# Mutating an antibody Fv against a MarR-type HTH protein

The target is an HTH marR-type domain-containing protein from Micrococcales.

Target sequence: MRLLDALVAASDALSVSEIAEAVGVDQPRASRLVQQSTQMGLVAREPDPDDARRTRVRLTPEGEKLISSFRGRRRDAVRSALESFTEAERADLARLLAKFAEAWPRD

Starting Fv, with VH and VL each numbered sequentially: VH: QVQLQESGPGLVKPSQTLSLTCSFSGFSSSTSYDIFGWIRQPSGKGLEWLAHIYSDDDTDYNPSLKSRLTISKDTSKNQVSLKITSVTAADTAVYFCARADEDTNFFFSWGQGTLVTVSS VL: DIQMTQSTSSLSASVGDRVTITCRASQSINNELNWYQQKPGKAVKLLIYWASYLESGVPSRFSGSGSGTDYTLTISSLQQEDFATYFCQQTFSNPYTFGQGTKLEIK

This is the structural model for those sequences.
């Protein structure tokens, strides 16, 4: 999922080293993650336009659908949960979630 | 240029373990992320991919042979090794080692190959 | 497993001929198709990667084309040193399978 999020955020193909940085893993692990995601049909490899011996990675239509579906369902669930919150409570929640996300360990 | 040289026993008896070594030389800092692999060519047949080993020593195997294959790397000796257990005549082949970039799965550099015959 | 089929196992040609060698994948491989040249007693040589990109040092008379499942290697004017066996390989999915080879012989 972090790979798909990184590709959505970039809105374009990323190199394997750019994926490694965005996901927070070393390059060999990023390469294997790309290989697994390609075999699942979620991303596609393409030659780097500056050096065809290097690889860039792009979301497939299936990968785009998957990440959009997860984001949509999560957004709707959050909206429903927030219906009982005041505006002040929503602001406090947003601040606390940002603090929590910043503190969350990355793999 | 990185050069690859296979070394093997030549002749192995059935049911024994076949051990192969690939020595590599001519390294620079640009090769730190290379993948090394083994490919074989049985007599009268095409090429068959066997295994890869990555720069962090993780491995991939051909699923049809996985239970009998072990690939390993000793960077202090500049060597990649392949073992095949319980060999039969079907394992008679020329064995190649080869090198690919971590970003790609195509082999841009190959050794010359070493013949291994499995025979009683 | 993705099967790679080279329908012609042996092909006879003369120096100066235009030669086409074909390769078919059992499913779409998104141009992750490589061509190799093998001569007896010599290291195998990469010719083409990503279906159509020429490896450094390979003569420009070699070219590759195709997409999806159908790929070709073309030698525009055959030279004496081009008599060899040619293999295609897919690198889309493990196991990274090869075609059975096409042996190009002098007529």

All structures and binding effects described here are computed predictions, not laboratory measurements.

## VH Glu102Tyr / VL Trp50Ile

Compared with the starting Fv, our first baseline, VH Glu102Tyr/VL Trp50Ile is expected to reduce affinity sharply. VH Glu102 in CDR-H3 lies against target Pro28 and makes a backbone hydrogen bond to Ser31. VL Trp50 in CDR-L2 covers target Arg45, Glu46 and Pro47 and hydrogen-bonds to the Ala52 backbone.

The mutant cannot be placed reliably on the target. Isoleucine lacks both the broad ring and the donor NH of tryptophan, a plausible cause, although the two mutations are not separated.

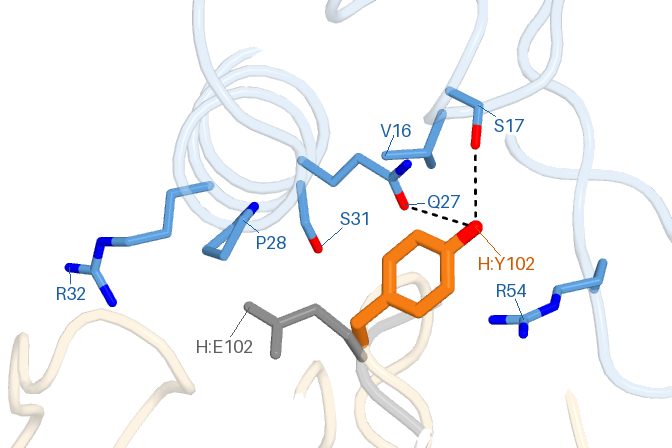
VH Glu102Tyr, with the old side chain gray, the new one orange, and target residues including Gln27, Pro28 and Ser31 blue. The close-ups each come from a single predicted structure, whose polar contacts are dashed; the description keeps to bonds found in a majority of the models.

## VH Tyr33Asp/Glu102Thr

VH Tyr33Asp/Glu102Thr is expected to enhance affinity and becomes the baseline. In CDR-H1, Tyr33 only grazes target Pro28, and Asp33 has no lasting contact. VH Thr102 keeps the backbone bond to target Ser31 but rests against Gln27 instead of Pro28. Next door, VH Asp101 switches its salt bridge from target Arg54 to Arg53.

A short, branched threonine may fit this helix surface better, and an added aspartate may suit an arginine-rich site. Either could account for the gain.

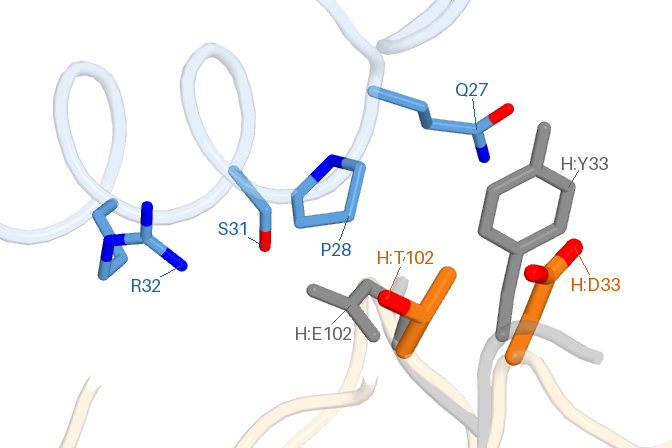
VH Tyr33Asp/Glu102Thr with target Gln27, Pro28, Ser31 and Arg32.

## VH Asp60Asn / VL Asn30Lys

A large reduction in affinity is expected from VH Asp60Asn/VL Asn30Lys, so the baseline stands. Asp60 in CDR-H2 hydrogen-bonds to target Gln35, and Asn30 in CDR-L1 to the backbone of target Arg45. No dependable complex emerges for the mutant. Both mutations make the Fv more positive, which may be unwelcome opposite so many arginines.

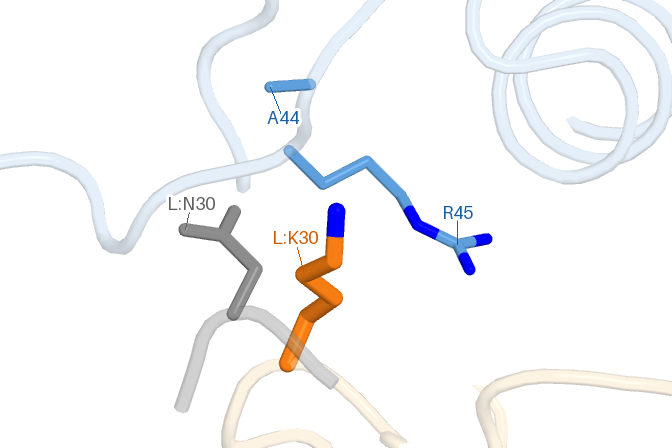
VL Asn30Lys beside target Ala44 and Arg45.

## VH Tyr54His / VL Asn30Trp

The VH Tyr54His/VL Asn30Trp mutant is expected to have greatly reduced affinity and is dropped. Tyr54 in CDR-H2 leans on target Arg32 and hydrogen-bonds to Gln35, while VL Asn30 holds the target Arg45 backbone. Without a trustworthy mutant complex, the explanation is a guess: histidine may offer the arginine too little ring surface, or tryptophan may be too bulky at VL 30.

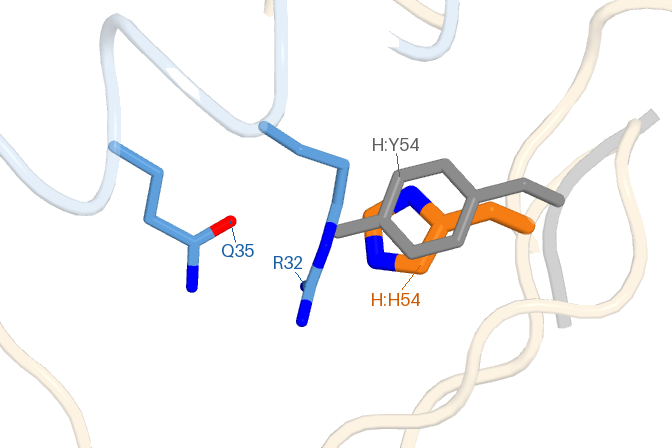
VH Tyr54His with target Arg32 and Gln35.

## VH Asn105Ser/Phe108Tyr

Affinity is expected to stay about the same with VH Asn105Ser/Phe108Tyr, and the baseline is kept. Within CDR-H3, Asn105 only brushes target Gln35 and Arg45, so little seems lost when serine makes no stable contact. VH Tyr108 lies against target Arg53 just as phenylalanine does, with no evident benefit from its hydroxyl.

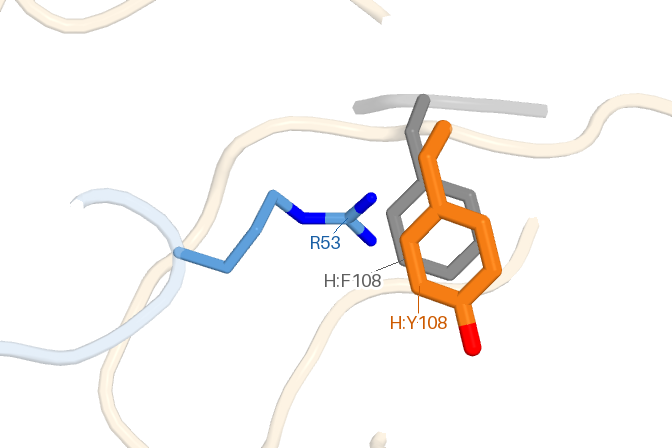
VH Phe108Tyr next to target Arg53.

## VH Asp101Gly/Thr102Ala

VH Asp101Gly/Thr102Ala is expected to leave affinity essentially unchanged and is not adopted. Glycine gives up the salt bridge to target Arg53. Alanine merely skims target Gln27, Ser31 and Arg54, without threonine's packing or backbone bond. Elsewhere, VL Ser93 gains a hydrogen bond to target Gln39. Either that compensates, or these two CDR-H3 side chains contribute little.

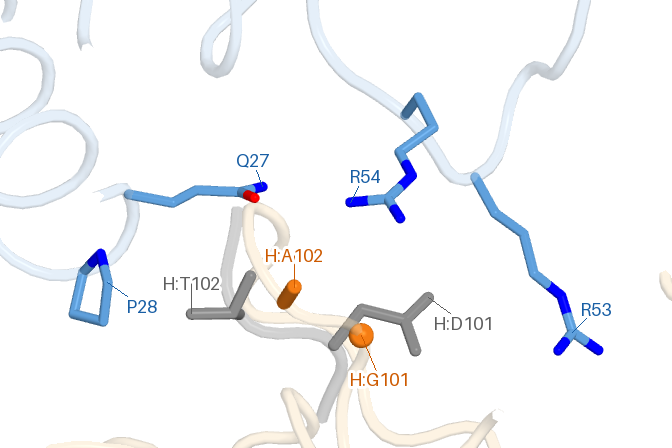
VH Asp101Gly/Thr102Ala with target Gln27, Pro28, Arg53 and Arg54.

## VH Asp101Ile / VL Ser93Trp

No real change in affinity is expected for VH Asp101Ile/VL Ser93Trp, so the baseline holds. Isoleucine trades the salt bridge for packing against target Arg53 and Arg54, and tryptophan in CDR-L3 turns a glancing contact with target Gln39 into a fuller one.

Around them, VH Asp33 pairs with target Arg54, VH Tyr54 reaches target Pro28 and VH Asp103 meets target Thr55, while VH Thr102 leaves target Gln27. Extra contacts do not necessarily add up to a better prediction.

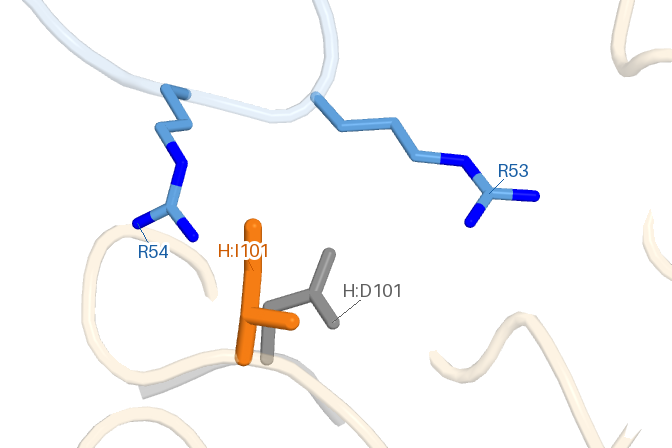
VH Asp101Ile beside target Arg53 and Arg54.

## VL Glu32Gln/Tyr96Asp

VL Glu32Gln/Tyr96Asp is expected to reduce affinity severely and is set aside. Glu32 in CDR-L1 lies along target Arg45 and forms a salt bridge with it, and Tyr96 in CDR-L3 hydrogen-bonds to target Gln35. The mutant has no convincing bound arrangement. Glutamine keeps glutamate's shape without its charge, which suggests the salt bridge matters, but replacing a large tyrosine with aspartate could also be responsible.

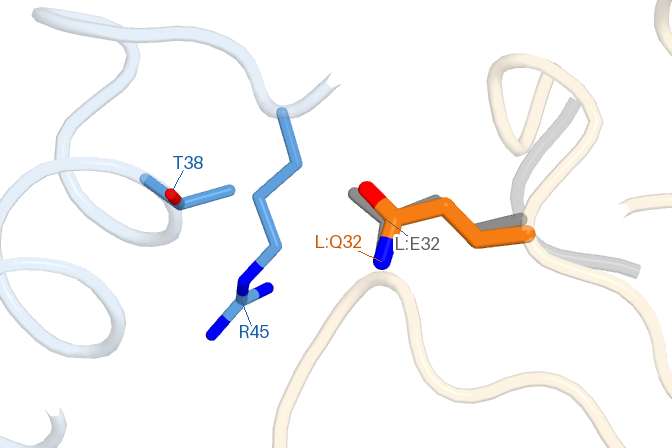
VL Glu32Gln with target Thr38 and Arg45.

## VH Thr31Ser/Thr102Asp

Reduced affinity is expected for VH Thr31Ser/Thr102Asp, and neither mutation is kept. VH 31 has no persistent target contact with either side chain. VH Asp102 retains the backbone bond to target Ser31 but loses the packing against Gln27. Alanine also loses most of that packing without a net penalty, so the cost may instead lie in placing a carboxylate here.

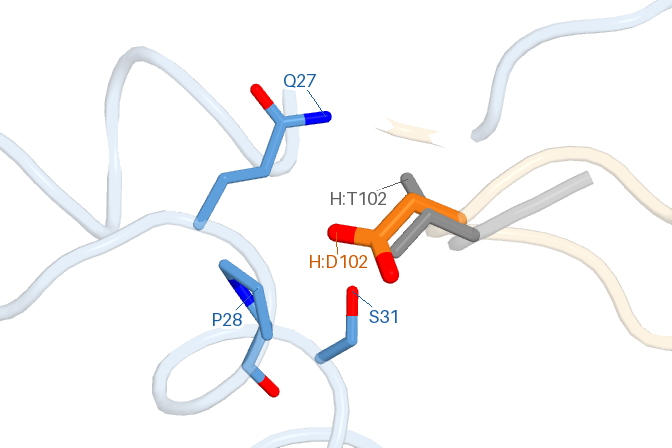
VH Thr102Asp near target Gln27, Pro28 and Ser31.

## VL Glu32Ser/Ser93Phe

With VL Glu32Ser/Ser93Phe, affinity is expected to fall steeply, leaving the baseline in place. Serine at VL 32 loses both the packing and the salt bridge with target Arg45, while phenylalanine settles against target Gln39. CDR-H3 contacts shift too: Asp101 swaps target Arg53 for Arg54, Thr102 leaves target Gln27, and Asp103 loses its backbone bond to target Thr55.

Since an earlier mutant tolerates tryptophan at VL 93, the missing glutamate is the likelier cause.

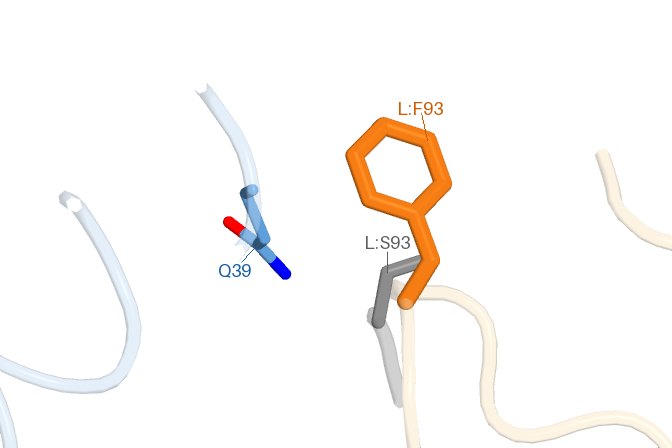
VL Ser93Phe next to target Gln39.

## VL Thr91Ser/Asn94Leu

VL Thr91Ser/Asn94Leu is expected to enhance affinity greatly, and both mutations join the baseline. The old CDR-L3 residues make only marginal contact, Thr91 with target Arg45 and Asn94 with target Gln35 and Gln39. Now Ser91 makes a backbone hydrogen bond to Arg45, and Leu94 lies against Gln35 with a backbone bond to Gln39. VL Phe92 adds a backbone bond to target Gln35, and VH Tyr54 reaches target Pro28.

In exchange, VH Asp101 and Phe108 release target Arg53, and VL Tyr96 loses its bond to target Gln35. The pair probably seats the loop more snugly, with leucine covering the aliphatic part of the glutamine.

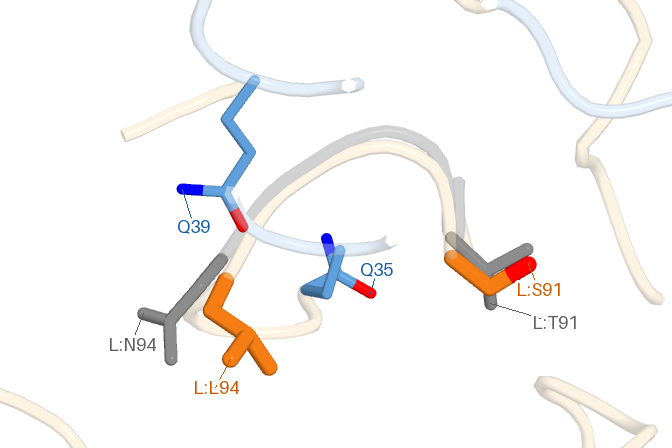
VL Thr91Ser/Asn94Leu with target Gln35 and Gln39.

## VH Tyr54Phe / VL Glu32Tyr

Against the updated baseline, VH Tyr54Phe/VL Glu32Tyr is expected to reduce affinity drastically and is discarded. VH Tyr54 contacts target Pro28 and Arg32, and VL Glu32 still pairs with target Arg45. The mutant yields no reliable complex. Removing the acid again fits a need for that charge pair, though tyrosine's bulk at VL 32 or the lost hydroxyl at VH 54 may contribute.

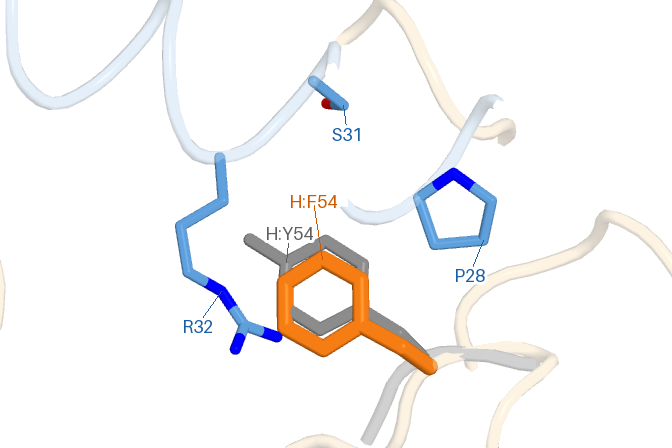
VH Tyr54Phe near target Pro28, Ser31 and Arg32.

## VH Asp103Gly / VL Ser91Glu

A major loss of affinity is expected from VH Asp103Gly/VL Ser91Glu, so the baseline is retained. VH Asp103 sits against target Arg54 with a backbone bond to Thr55, and VL Ser91 has its backbone bond to target Arg45. The mutant's placement is too uncertain to read contacts from. Glycine might loosen CDR-H3, and glutamate might crowd a position that suits a small residue.

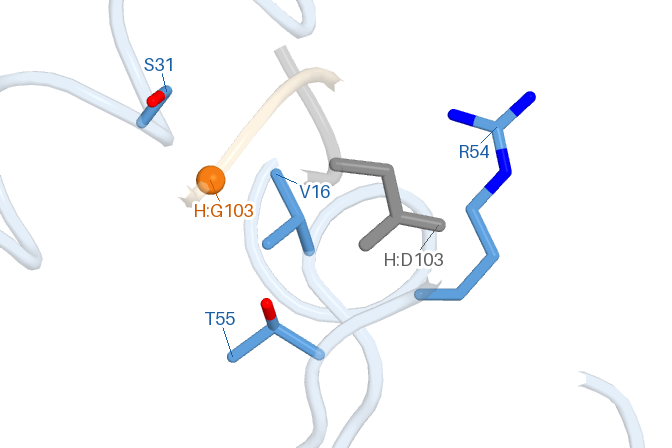
VH Asp103Gly with target Val16, Ser31, Arg54 and Thr55.

## VH Thr102Tyr / VL Trp50Tyr

VH Thr102Tyr/VL Trp50Tyr is expected to reduce affinity and is not carried forward. VH Tyr102 keeps threonine's contacts, adding packing against target Val16 and a hydrogen bond to Gln27. VH Asp101 and Asp103 both gain salt bridges to target Arg54.

VL Tyr50 still covers target Glu46 and Pro47 and finds a hydrogen bond to Thr55, but loses tryptophan's contacts with Arg45 and the Ala52 backbone. That points toward VL 50, although both mutants lacking this tryptophan also carry VH Tyr102.

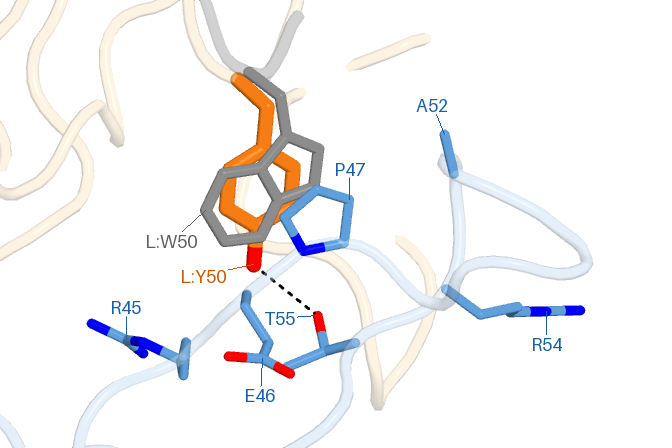
VL Trp50Tyr among target Arg45, Glu46, Pro47, Ala52 and Thr55.

## VL Asn30His/Tyr49Phe

Expected affinity is about level for VL Asn30His/Tyr49Phe, and the baseline stays. Histidine gives up the bond to the target Arg45 backbone, while framework Phe49 covers target Ala52 and Arg53 as tyrosine does. VH Asp33 now meets target Gln27, and VH Thr102 exchanges its backbone bond to target Ser31 for packing. Both the VL Asn30 hydrogen bond and the VL Tyr49 hydroxyl appear dispensable.

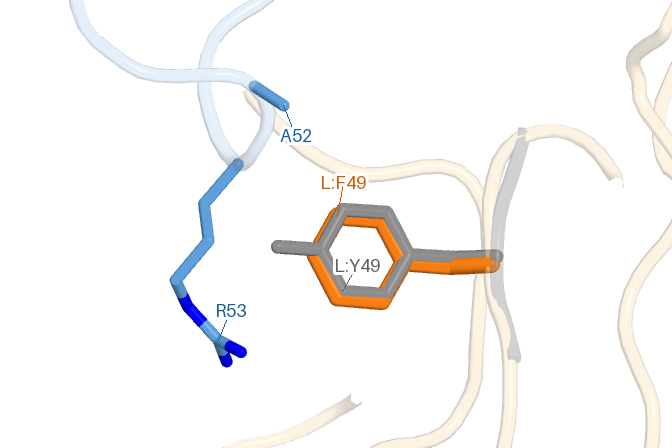
VL Tyr49Phe beside target Ala52 and Arg53.

## VH Asn105Gly / VL Leu94Asn

VH Asn105Gly/VL Leu94Asn is expected to reduce affinity heavily, so it is rejected. Back as asparagine, VL 94 only grazes target Gln35 and Gln39, losing leucine's packing and backbone bond. Glycine at VH 105 drops faint contacts with target Gln35 and Arg45. A new salt bridge from VH Asp103 to target Arg54 and renewed contact between VH Phe108 and target Arg53 do not compensate.

With VL Ser91 still present and serine tolerated earlier at VH 105, the leucine looks important. An effect of glycine on CDR-H3 cannot be excluded.

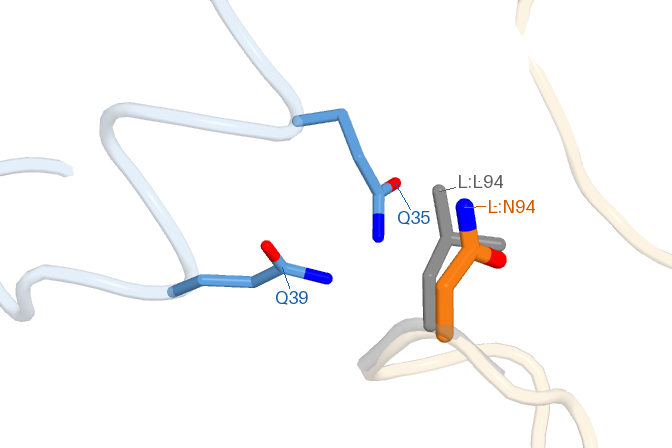
VL Leu94Asn with target Gln35 and Gln39.

## VH Asp103Asn / VL Tyr49Trp

Much lower affinity is expected for VH Asp103Asn/VL Tyr49Trp, and the baseline is unchanged. Asparagine keeps the backbone bond to target Thr55 but no longer lies against Arg54. VL Trp49 still covers target Ala52 and Arg53, yet neighbouring VL Trp50 loses its bond to the Ala52 backbone. VH Asp56 also leaves target Pro28, while VL Leu94 gains packing with target Gln39 and VL Tyr96 regains its bond to target Gln35.

Lost charge near the arginine, crowding between adjacent tryptophans, or both could explain the result.

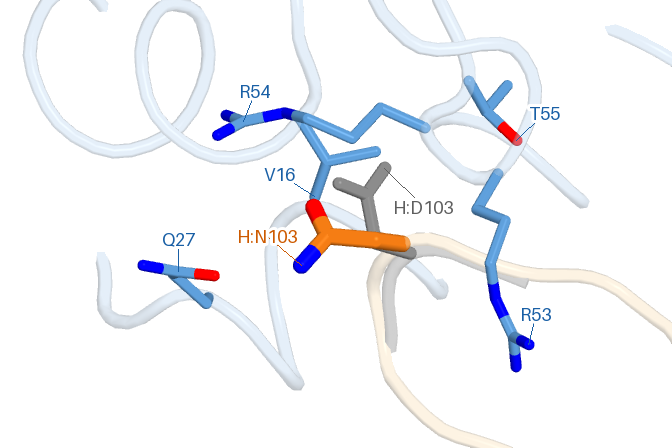
VH Asp103Asn near target Arg53, Arg54 and Thr55.

## What this target wants from a binder

The best design combines VH Tyr33Asp/Glu102Thr with VL Thr91Ser/Asn94Leu. Together they are expected to enhance affinity greatly over the start, with moderate confidence in the predicted interface.

Final sequence: VH: QVQLQESGPGLVKPSQTLSLTCSFSGFSSSTSDDIFGWIRQPSGKGLEWLAHIYSDDDTDYNPSLKSRLTISKDTSKNQVSLKITSVTAADTAVYFCARADTDTNFFFSWGQGTLVTVSS VL: DIQMTQSTSSLSASVGDRVTITCRASQSINNELNWYQQKPGKAVKLLIYWASYLESGVPSRFSGSGSGTDYTLTISSLQQEDFATYFCQQSFSLPYTFGQGTKLEIK

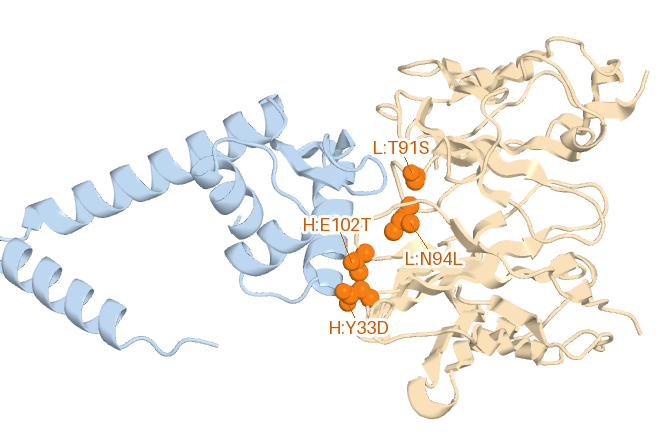
The final complex, with the target pale blue, the Fv pale orange and the mutated side chains as orange spheres.

The predictions favor surrounding target Arg45 with a glutamate at VL 32, a tryptophan at VL 50 and a small residue at VL 91. Along target Gln35, Thr38 and Gln39, they favor a CDR-L3 that combines backbone hydrogen bonds with nonpolar packing from Phe92 and Leu94.

In VH, they favor Tyr54 against target Pro28 and Arg32, Asp103 against target Arg54, and a small neutral residue at 102. Target Arg53 is met by VH Phe106, VL Glu55 and a tyrosine or phenylalanine at VL 49. There appears to be latitude at VH 101, VH 108 and VL 93.

The predictions argue against removing the acids at VL 32 and VH 103, adding positive charge, or putting tryptophan at VL 30 or 49. Because every mutant carries two mutations, these single-position preferences remain inferences.